Designing a minibinder against a DUF559 domain-containing protein

The surface this binder covers takes in parts of several helices, short stretches of strand and the loops between them. It belongs to a DUF559 domain-containing protein from a Planctomycetia bacterium, and the sequence shown may be just one domain. Nothing here has been tested at the bench: all structures and effects on binding are computed.

Target sequence: MKYSKLPRPPKSACQLARNLRNNMTESEWKLWGHIRRKQLGVRFKRQVPIGNYIVDFFALEIGLVVEVDGSQHFSEKGEQKDKIRSNFLQDYGIKIARYANLEIFENIDGVVKDLVQIVNNMRTNEKSSPKLGRI

Starting binder, 63 residues: MSPEDFLDGPFYEQGASDLGDEMLESGKFSKEEVKEFLSRVEKAKDEDEALRIIREQAERLFQ

The two are predicted to dock like this:
Amino acid sequence: MKYSKLPRPPKSACQLARNLRNNMTESEWKLWGHIRRKQLGVRFKRQVPIGNYIVDFFALEIGLVVEVDGSQHFSEKGEQKDKIRSNFLQDYGIKIARYANLEIFENIDGVVKDLVQIVNNMRTNEKSSPKLGRI
Amino acid sequence: MSPEDFLDGPFYEQGASDLGDEMLESGKFSKEEVKEFLSRVEKAKDEDEALRIIREQAERLFQ
Repeated sequence: MKYSKLPRPPKSACQLARNLRNNMTESEWKLWGHIRRKQLGVRFKRQVPIGNYIVDFFALEIGLVVEVDGSQHFSEKGEQKDKIRSNFLQDYGIKIARYANLEIFENIDGVVKDLVQIVNNMRTNEKSSPKLGRI
Repeated sequence: MSPEDFLDGPFYEQGASDLGDEMLESGKFSKEEVKEFLSRVEKAKDEDEALRIIREQAERLFQ
């Protein structure tokens, strides 16, 4: 499995990930409650170091990262950092699904439905374009 | 769930964290016991030792 060859994270990233697991936001906890214990058919892990980056949720089995992006500031510098991070993850064949805090709080059922579809598409080993919006 | 659900090679710390959550939710282990388990995994000299510690703990939980 291509994702089993991800680099071992450095100890500093592991320490930061441990801290983040102890300090998850309310929206992160809410989403975690719906995806943990293979509820979507694959195992997710929370606050996972991949290289020097910490991702909110990661399904190693299919190479899917799920992130909650509720309070990110729009800025040229912030947008550039997001692109560098996304390119790094995509270079390892990792797909990224992002949801706003508001979607988590106000439309968790829609978020979960969207994620189920993404997971099912990736499990069939077919190429899929991320579908933005409803599933 | 089985012990294999917690044995994730390069992500063994996340597997340990998940096992710690299950240990607490089971009612069979104290918070202090979970902290001790996680500390042992953190201090493991290599991945093989970490996975051995995690497997042993998972077997204790599921027995």

Each variant changes the binder and is compared with the parent, the best design so far. Target residues are marked as such; all others are the binder's.

1. Q: What do D21N and E25R in helix 1 do together with E42L in helix 2? A: The variant ranks lower. Neither it nor the parent has a reliable placement on the target, so contacts cannot say why. Losing acidic side chains may be unfavorable near a surface rich in arginine and lysine.

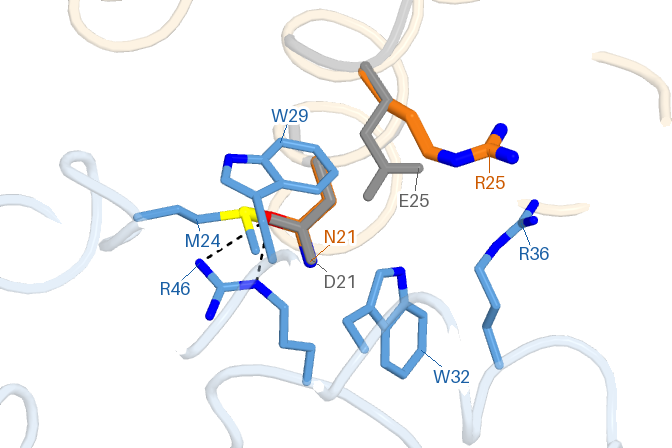
D21N and E25R, with old side chains in gray overlaid on the new pose, new ones in orange, and target residues including Trp32, Arg36 and Arg46 in blue. Here and below, any dashes link polar atoms that lie close in one sampled model; the text counts only contacts that most of the models share.

2. Q: How does F11G, in the loop before helix 1, fare with D21E and E36R? A: Predicted affinity falls. Again the binder has no dependable position, so there are no contacts to compare and no single change to blame.

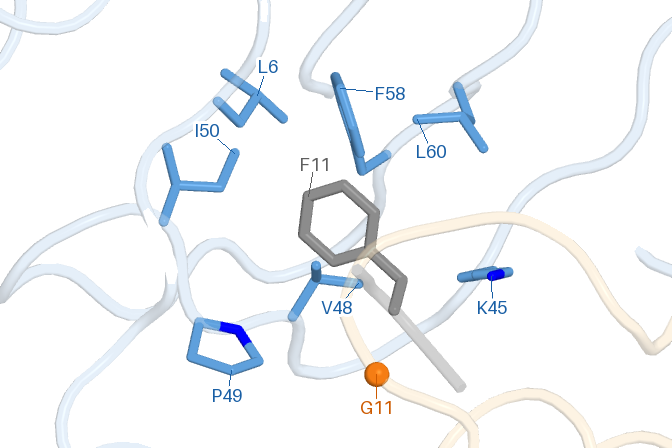
F11G with target Leu6, Val48, Phe58 and their neighbors.

3. Q: What follows from Q14N, which shortens an amide side chain in helix 1? A: This variant is predicted to bind better and becomes the parent. The binder now has a defined position, with Asn14 resting against target Lys45 and hydrogen bonding to the backbone of target Arg46 and Gln47. The shorter side chain probably holds its amide at a suitable distance from that backbone.

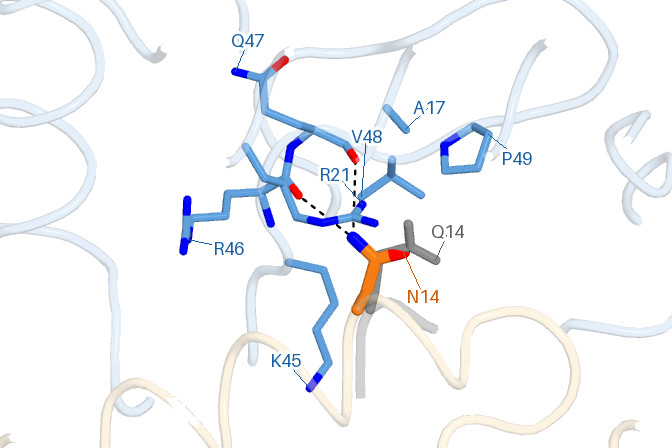
Q14N with target Arg21, Lys45, Arg46 and Gln47.

4. Q: What happens when E22Q swaps an acid for an amide in helix 1? A: The change is predicted to be strongly deleterious. Glu22 forms salt bridges with target Arg36 and Arg37, whereas the variant cannot be placed reliably. Glutamine keeps the shape but may offer nothing to make up for the lost attraction.

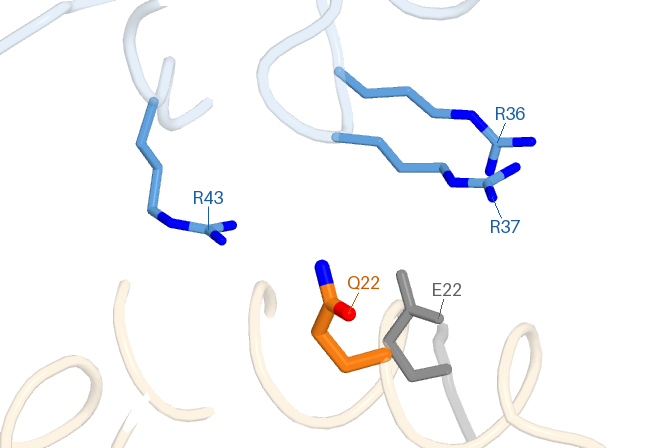
E22Q with target Arg36, Arg37 and Arg43.

5. Q: And the same kind of swap in the opening loop, D8N? A: Predicted affinity falls sharply. Asp8 lies against target Lys45 and pairs with its charge; with Asn8, no clear binding mode emerges. Since the two side chains are nearly the same size, charge is the likely cause.

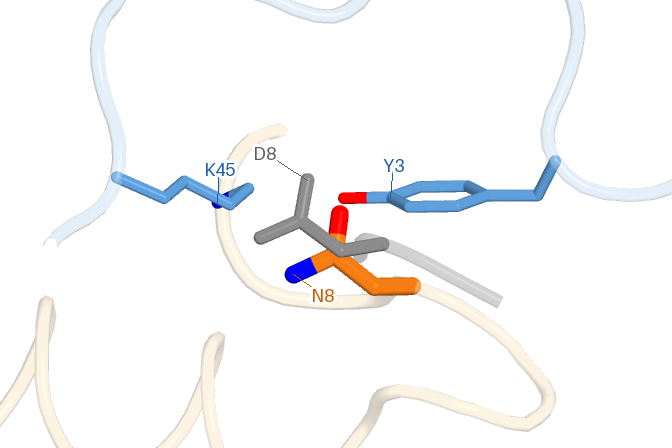
D8N with target Tyr3 and Lys45.

6. Q: What does E25R do on its own? A: It is expected to hurt badly. Glu25 makes salt bridges to target Arg36 and Arg37, and the variant has no settled position. An arginine here would presumably repel those same partners.

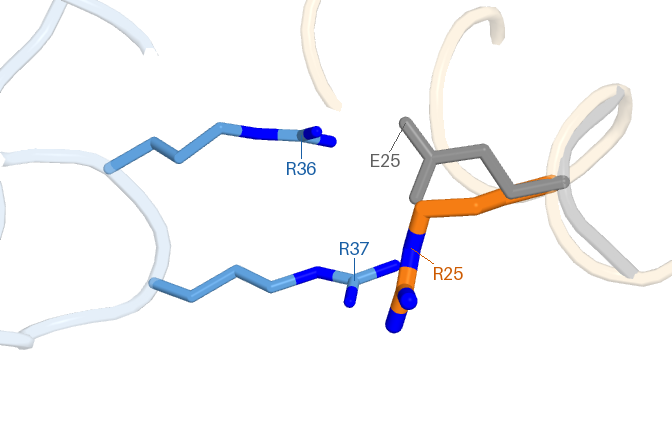
E25R overlaid on the parent's pose, with target Arg36 and Arg37.

7. Q: How do L7A in the loop and G15D and S17E in helix 1 fare together? A: The variant ranks higher, and all three changes are carried forward. Gly15 only grazes target Lys45, while Asp15 forms salt bridges with target Arg43 and Lys45. Position 17 trades a hydrogen bond to target Arg46 for packing and a salt bridge with target Arg21. Position 7 makes no lasting contact either way. Among other shifts, Met1 reaches target Lys38 and Glu42 loses its pairing with target Arg18. The new acids plausibly drive the gain, though neither is tested alone.

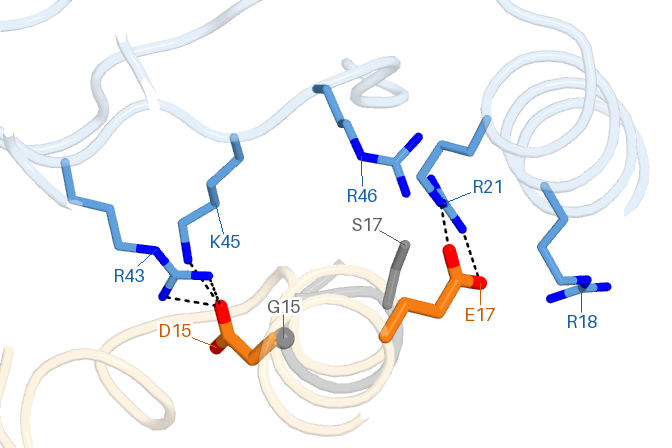
S17E and G15D with target Arg21, Arg43, Lys45 and Arg46.

8. Q: What comes of three loop changes, F6R, D8E and F11G? A: The variant is predicted to bind far worse and lacks a trustworthy placement. In the parent, Phe6 brushes target Arg43, Asp8 pairs with target Lys45, and Phe11 nestles among target Leu6, Lys45, Val48 and Phe58. Glycine would leave that largely hydrophobic patch uncovered, although the other changes may also contribute.

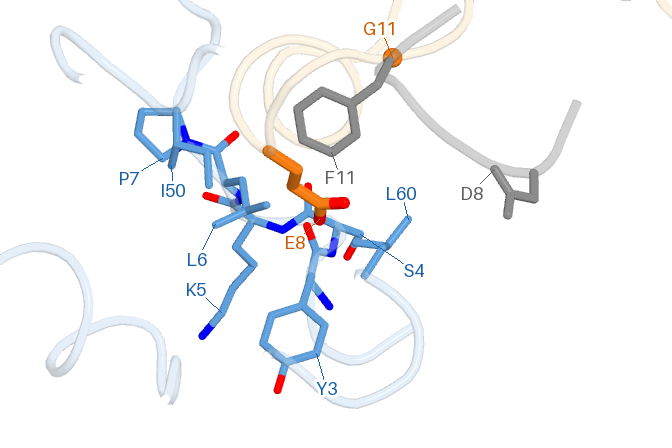
F11G and D8E overlaid on the parent's pose, with target Tyr3, Leu6, Ile50 and Leu60.

9. Q: What about F11S combined with E13Y and E22D in helix 1? A: This set ranks much lower, and its position on the target is uncertain. It removes the Phe11 ring, takes away the Glu13 charge that pairs with target Arg18, and shortens the acid reaching target Arg36 and Arg37. Any of these could matter.

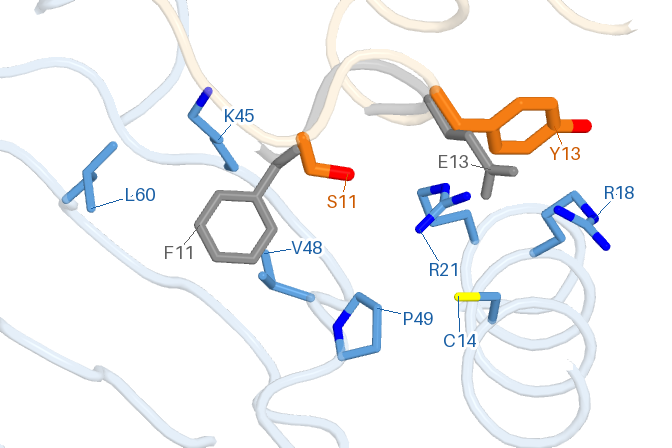
F11S and E13Y overlaid on the parent's pose, with target Cys14, Arg18, Lys45 and Val48.

10. Q: How does the binder respond to F6L, D15M and D21E? A: Predicted affinity drops steeply, and no dependable complex emerges. Phe6 and Asp21 only skim target Arg43 and Arg46, respectively. The Asp15 salt bridges to target Arg43 and Lys45, which methionine cannot make, are the most obvious loss, but this variant does not isolate them.

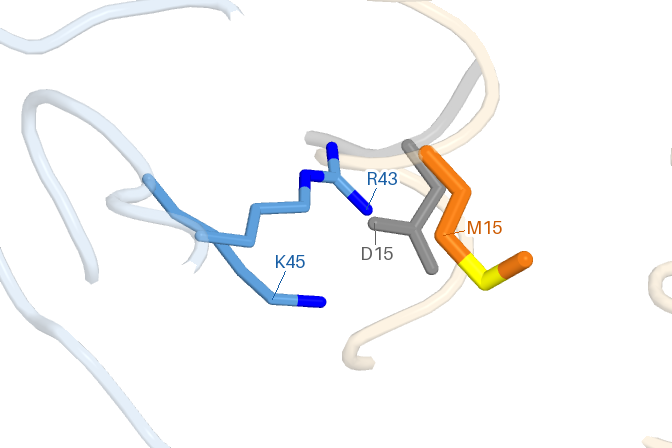
D15M overlaid on the parent's pose, with target Arg43 and Lys45.

11. Q: What is the effect of E47M, in helix 3? A: It is predicted to be highly beneficial and gives the new parent. Glu47 hardly meets target Arg8, whereas Met47 lies against it, perhaps favoring the arginine's hydrocarbon stem. Pro10 also gains packing against target Ser4 and Leu6 and a backbone hydrogen bond to target Arg8, while Glu13 loses its salt bridge to target Arg18. Part of the benefit may therefore come from a better-seated loop.

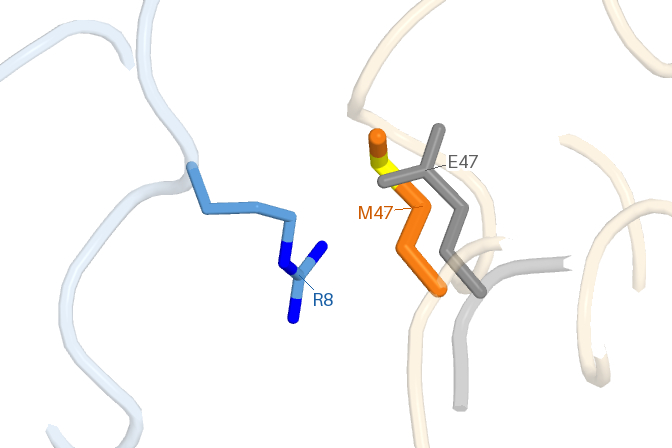
E47M with target Arg8.

12. Q: Where does E22Y, an aromatic in place of an acid, rank? A: It ranks about level with the parent, which is kept. Tyr22 gives up the salt bridges to target Arg36 and Arg37, but still leans on the latter and hydrogen bonds to its backbone. Elsewhere, Asp18 meets target Trp32 and Met47 no longer rests on target Arg8. New contacts may offset the lost charge in a way that glutamine apparently cannot.

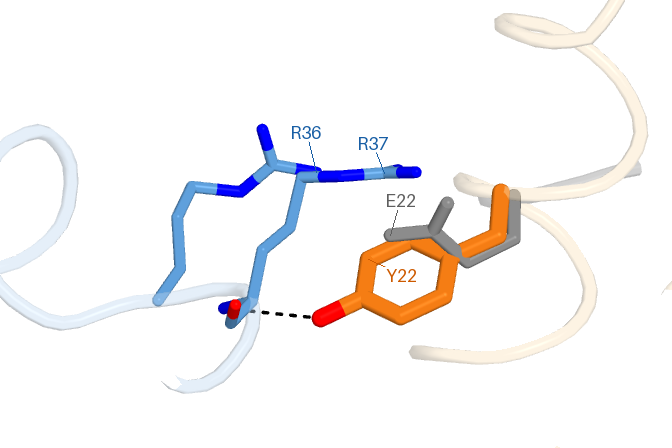
E22Y with target Arg36 and Arg37.

13. Q: What results from E4D and P10L in the loop, plus N14A? A: Together they are expected to hurt considerably. Position 4 has no steady partner before or after. Leu10 keeps proline's contacts with target Leu6 and Arg8 but not target Ser4, and Phe11 loses some packing. Ala14 touches target Arg21 but lacks the Asn14 hydrogen bonds to that residue and to the backbone of target Arg46, a likely part of the cost.

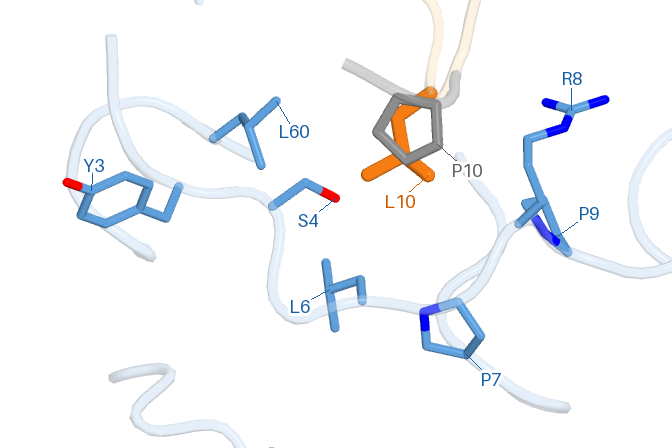
P10L with target Ser4, Leu6, Arg8 and Pro9.

14. Q: How does D15Y compare with the parent? A: It is predicted to bind much worse. Asp15 pairs with target Arg43 and Lys45, and with tyrosine the binder has no convincing placement. Lost charge, added bulk or both may be responsible.

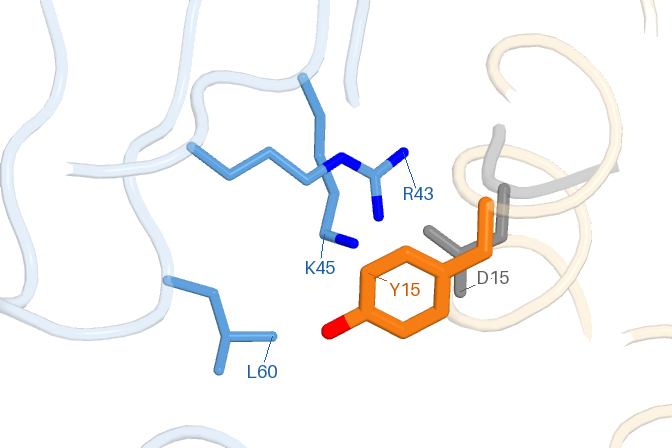
D15Y overlaid on the parent's pose, with target Arg43, Lys45 and Leu60.

15. Q: What do E13I, E22F and E42D do as a group? A: The variant ranks far lower, with no clear binding mode. In the parent, Glu13 pairs with target Arg8 and touches target Cys14, Glu22 pairs with target Arg36 and Arg37, and Glu42 just brushes target Arg18. Making positions 13 and 22 nonpolar may be the problem; phenylalanine also lacks tyrosine's hydrogen-bonding hydroxyl.

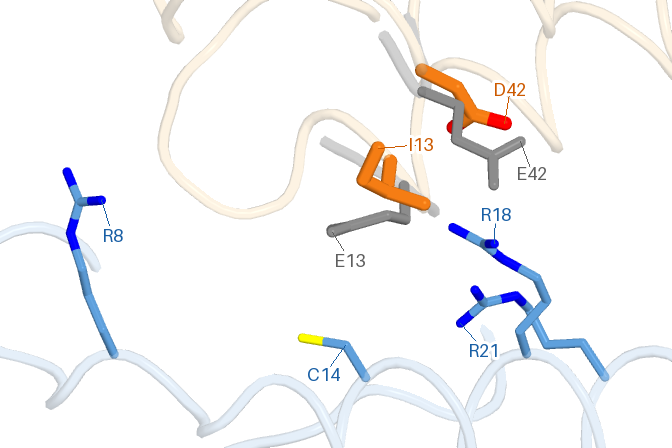
E13I and E42D with target Arg8, Cys14, Arg18 and Arg21.

16. Q: What happens with N14Y alone? A: Predicted affinity falls a long way. Tyr14 sits against target Ala17, Arg21 and Pro49 but makes none of asparagine's hydrogen bonds. Although Asp18 gains a salt bridge to target Arg21, Pro10 loses its packing against target Ser4, Leu6 and Arg8. The large ring seems to shift the binder at the loop's expense.

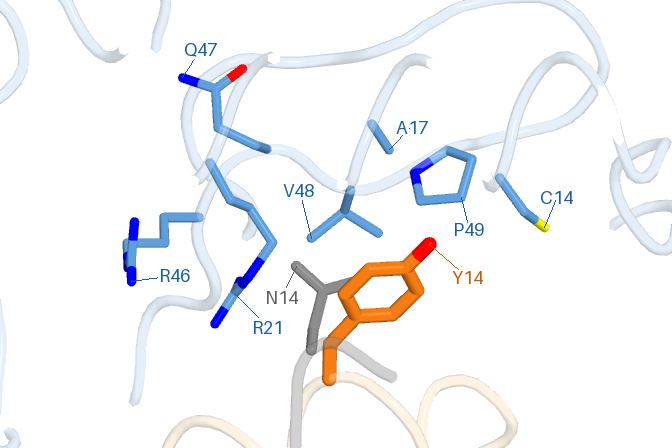
N14Y with target Ala17, Arg21, Arg46 and Pro49.

17. Q: What does E17R, in helix 1, bring? A: The change is predicted to be severely deleterious. Glu17 forms salt bridges with target Arg18 and Arg21, while the variant cannot be positioned with confidence. Attraction has probably turned into repulsion.

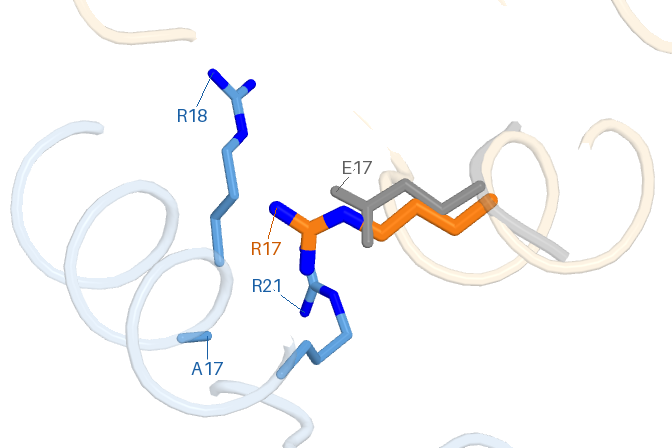
E17R overlaid on the parent's pose, with target Ala17, Arg18 and Arg21.

18. Q: How does D5W, in the opening loop, fare? A: It ranks far below the parent. Trp5 keeps the packing against target Lys38 and the backbone hydrogen bond to target Arg43, but loses aspartate's salt bridge to that lysine. Met1 and Phe6 also lose packing nearby, suggesting that the bulky ring disturbs its neighbors.

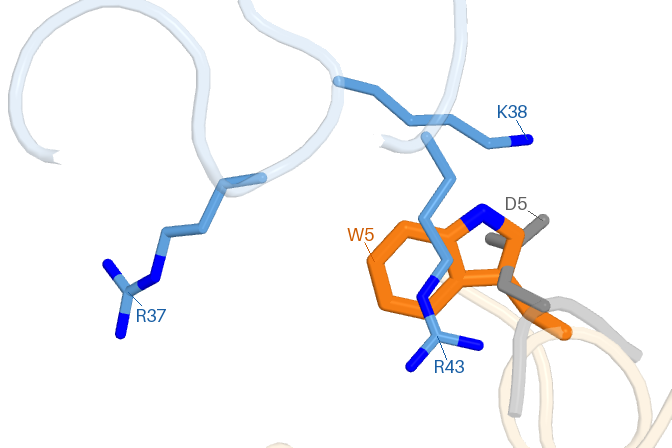
D5W with target Arg37, Lys38 and Arg43.

19. Q: What about F6M, one hydrophobic loop residue for another? A: The variant is predicted to bind far worse. Phe6 rests on target Arg43, and with Met6 the binder has no reliable position. A flat ring may suit the arginine or steady the loop, but this contact alone hardly explains so large an effect.

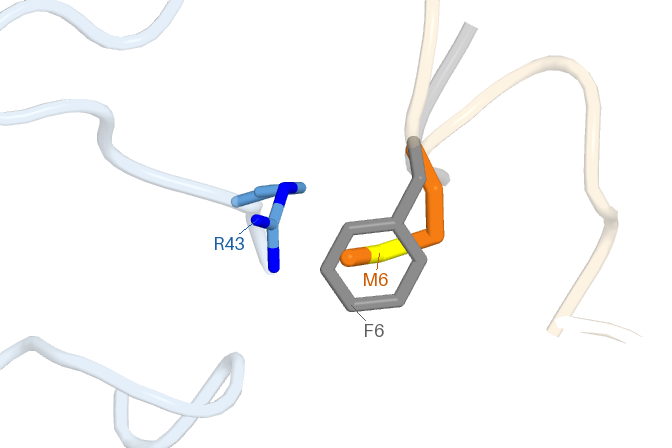
F6M with target Arg43.

The best design overall is variant 11, which carries L7A, Q14N, G15D, S17E and E47M. It ranks far higher than the starting binder, and its interface is predicted with confidence.

Final binder: MSPEDFADGPFYENDAEDLGDEMLESGKFSKEEVKEFLSRVEKAKDMDEALRIIREQAERLFQ

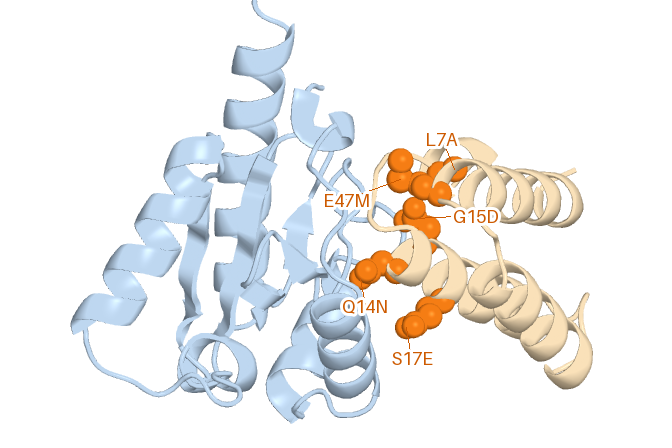
The final complex, with the target in pale blue, the binder in pale orange and the side chains that differ from the start as orange spheres.

The predictions favor a binder that meets this basic surface with an acidic helix. Glu13 pairs with target Arg8, Asp15 with target Arg43 and Lys45, and Glu17 with target Arg18 and Arg21. Farther along, Asp18 meets target Arg43, Asp21 meets target Arg46, and Glu22 and Glu25 share target Arg36. In the loop, Asp5 and Asp8 pair with target Lys38 and Lys45, respectively. Single changes support the acids at positions 5, 8, 15, 17 and 25, while position 22 accepts tyrosine but not glutamine.

The predictions also favor a short amide, Asn14, that hydrogen bonds to the target backbone, an aromatic ring at position 6, and methionine over glutamate at position 47. Pro10 rests near the start of the target chain, and Phe11 covers the hydrophobic patch around target Leu6, Val48, Ile50, Phe58 and Leu60, though neither is changed in isolation. The things to avoid are positive charge at positions 17 and 25, a neutral amide at 8 or 22, and bulky aromatics at 5, 14 and 15. Stripping the ring from position 11 is probably unfavorable too.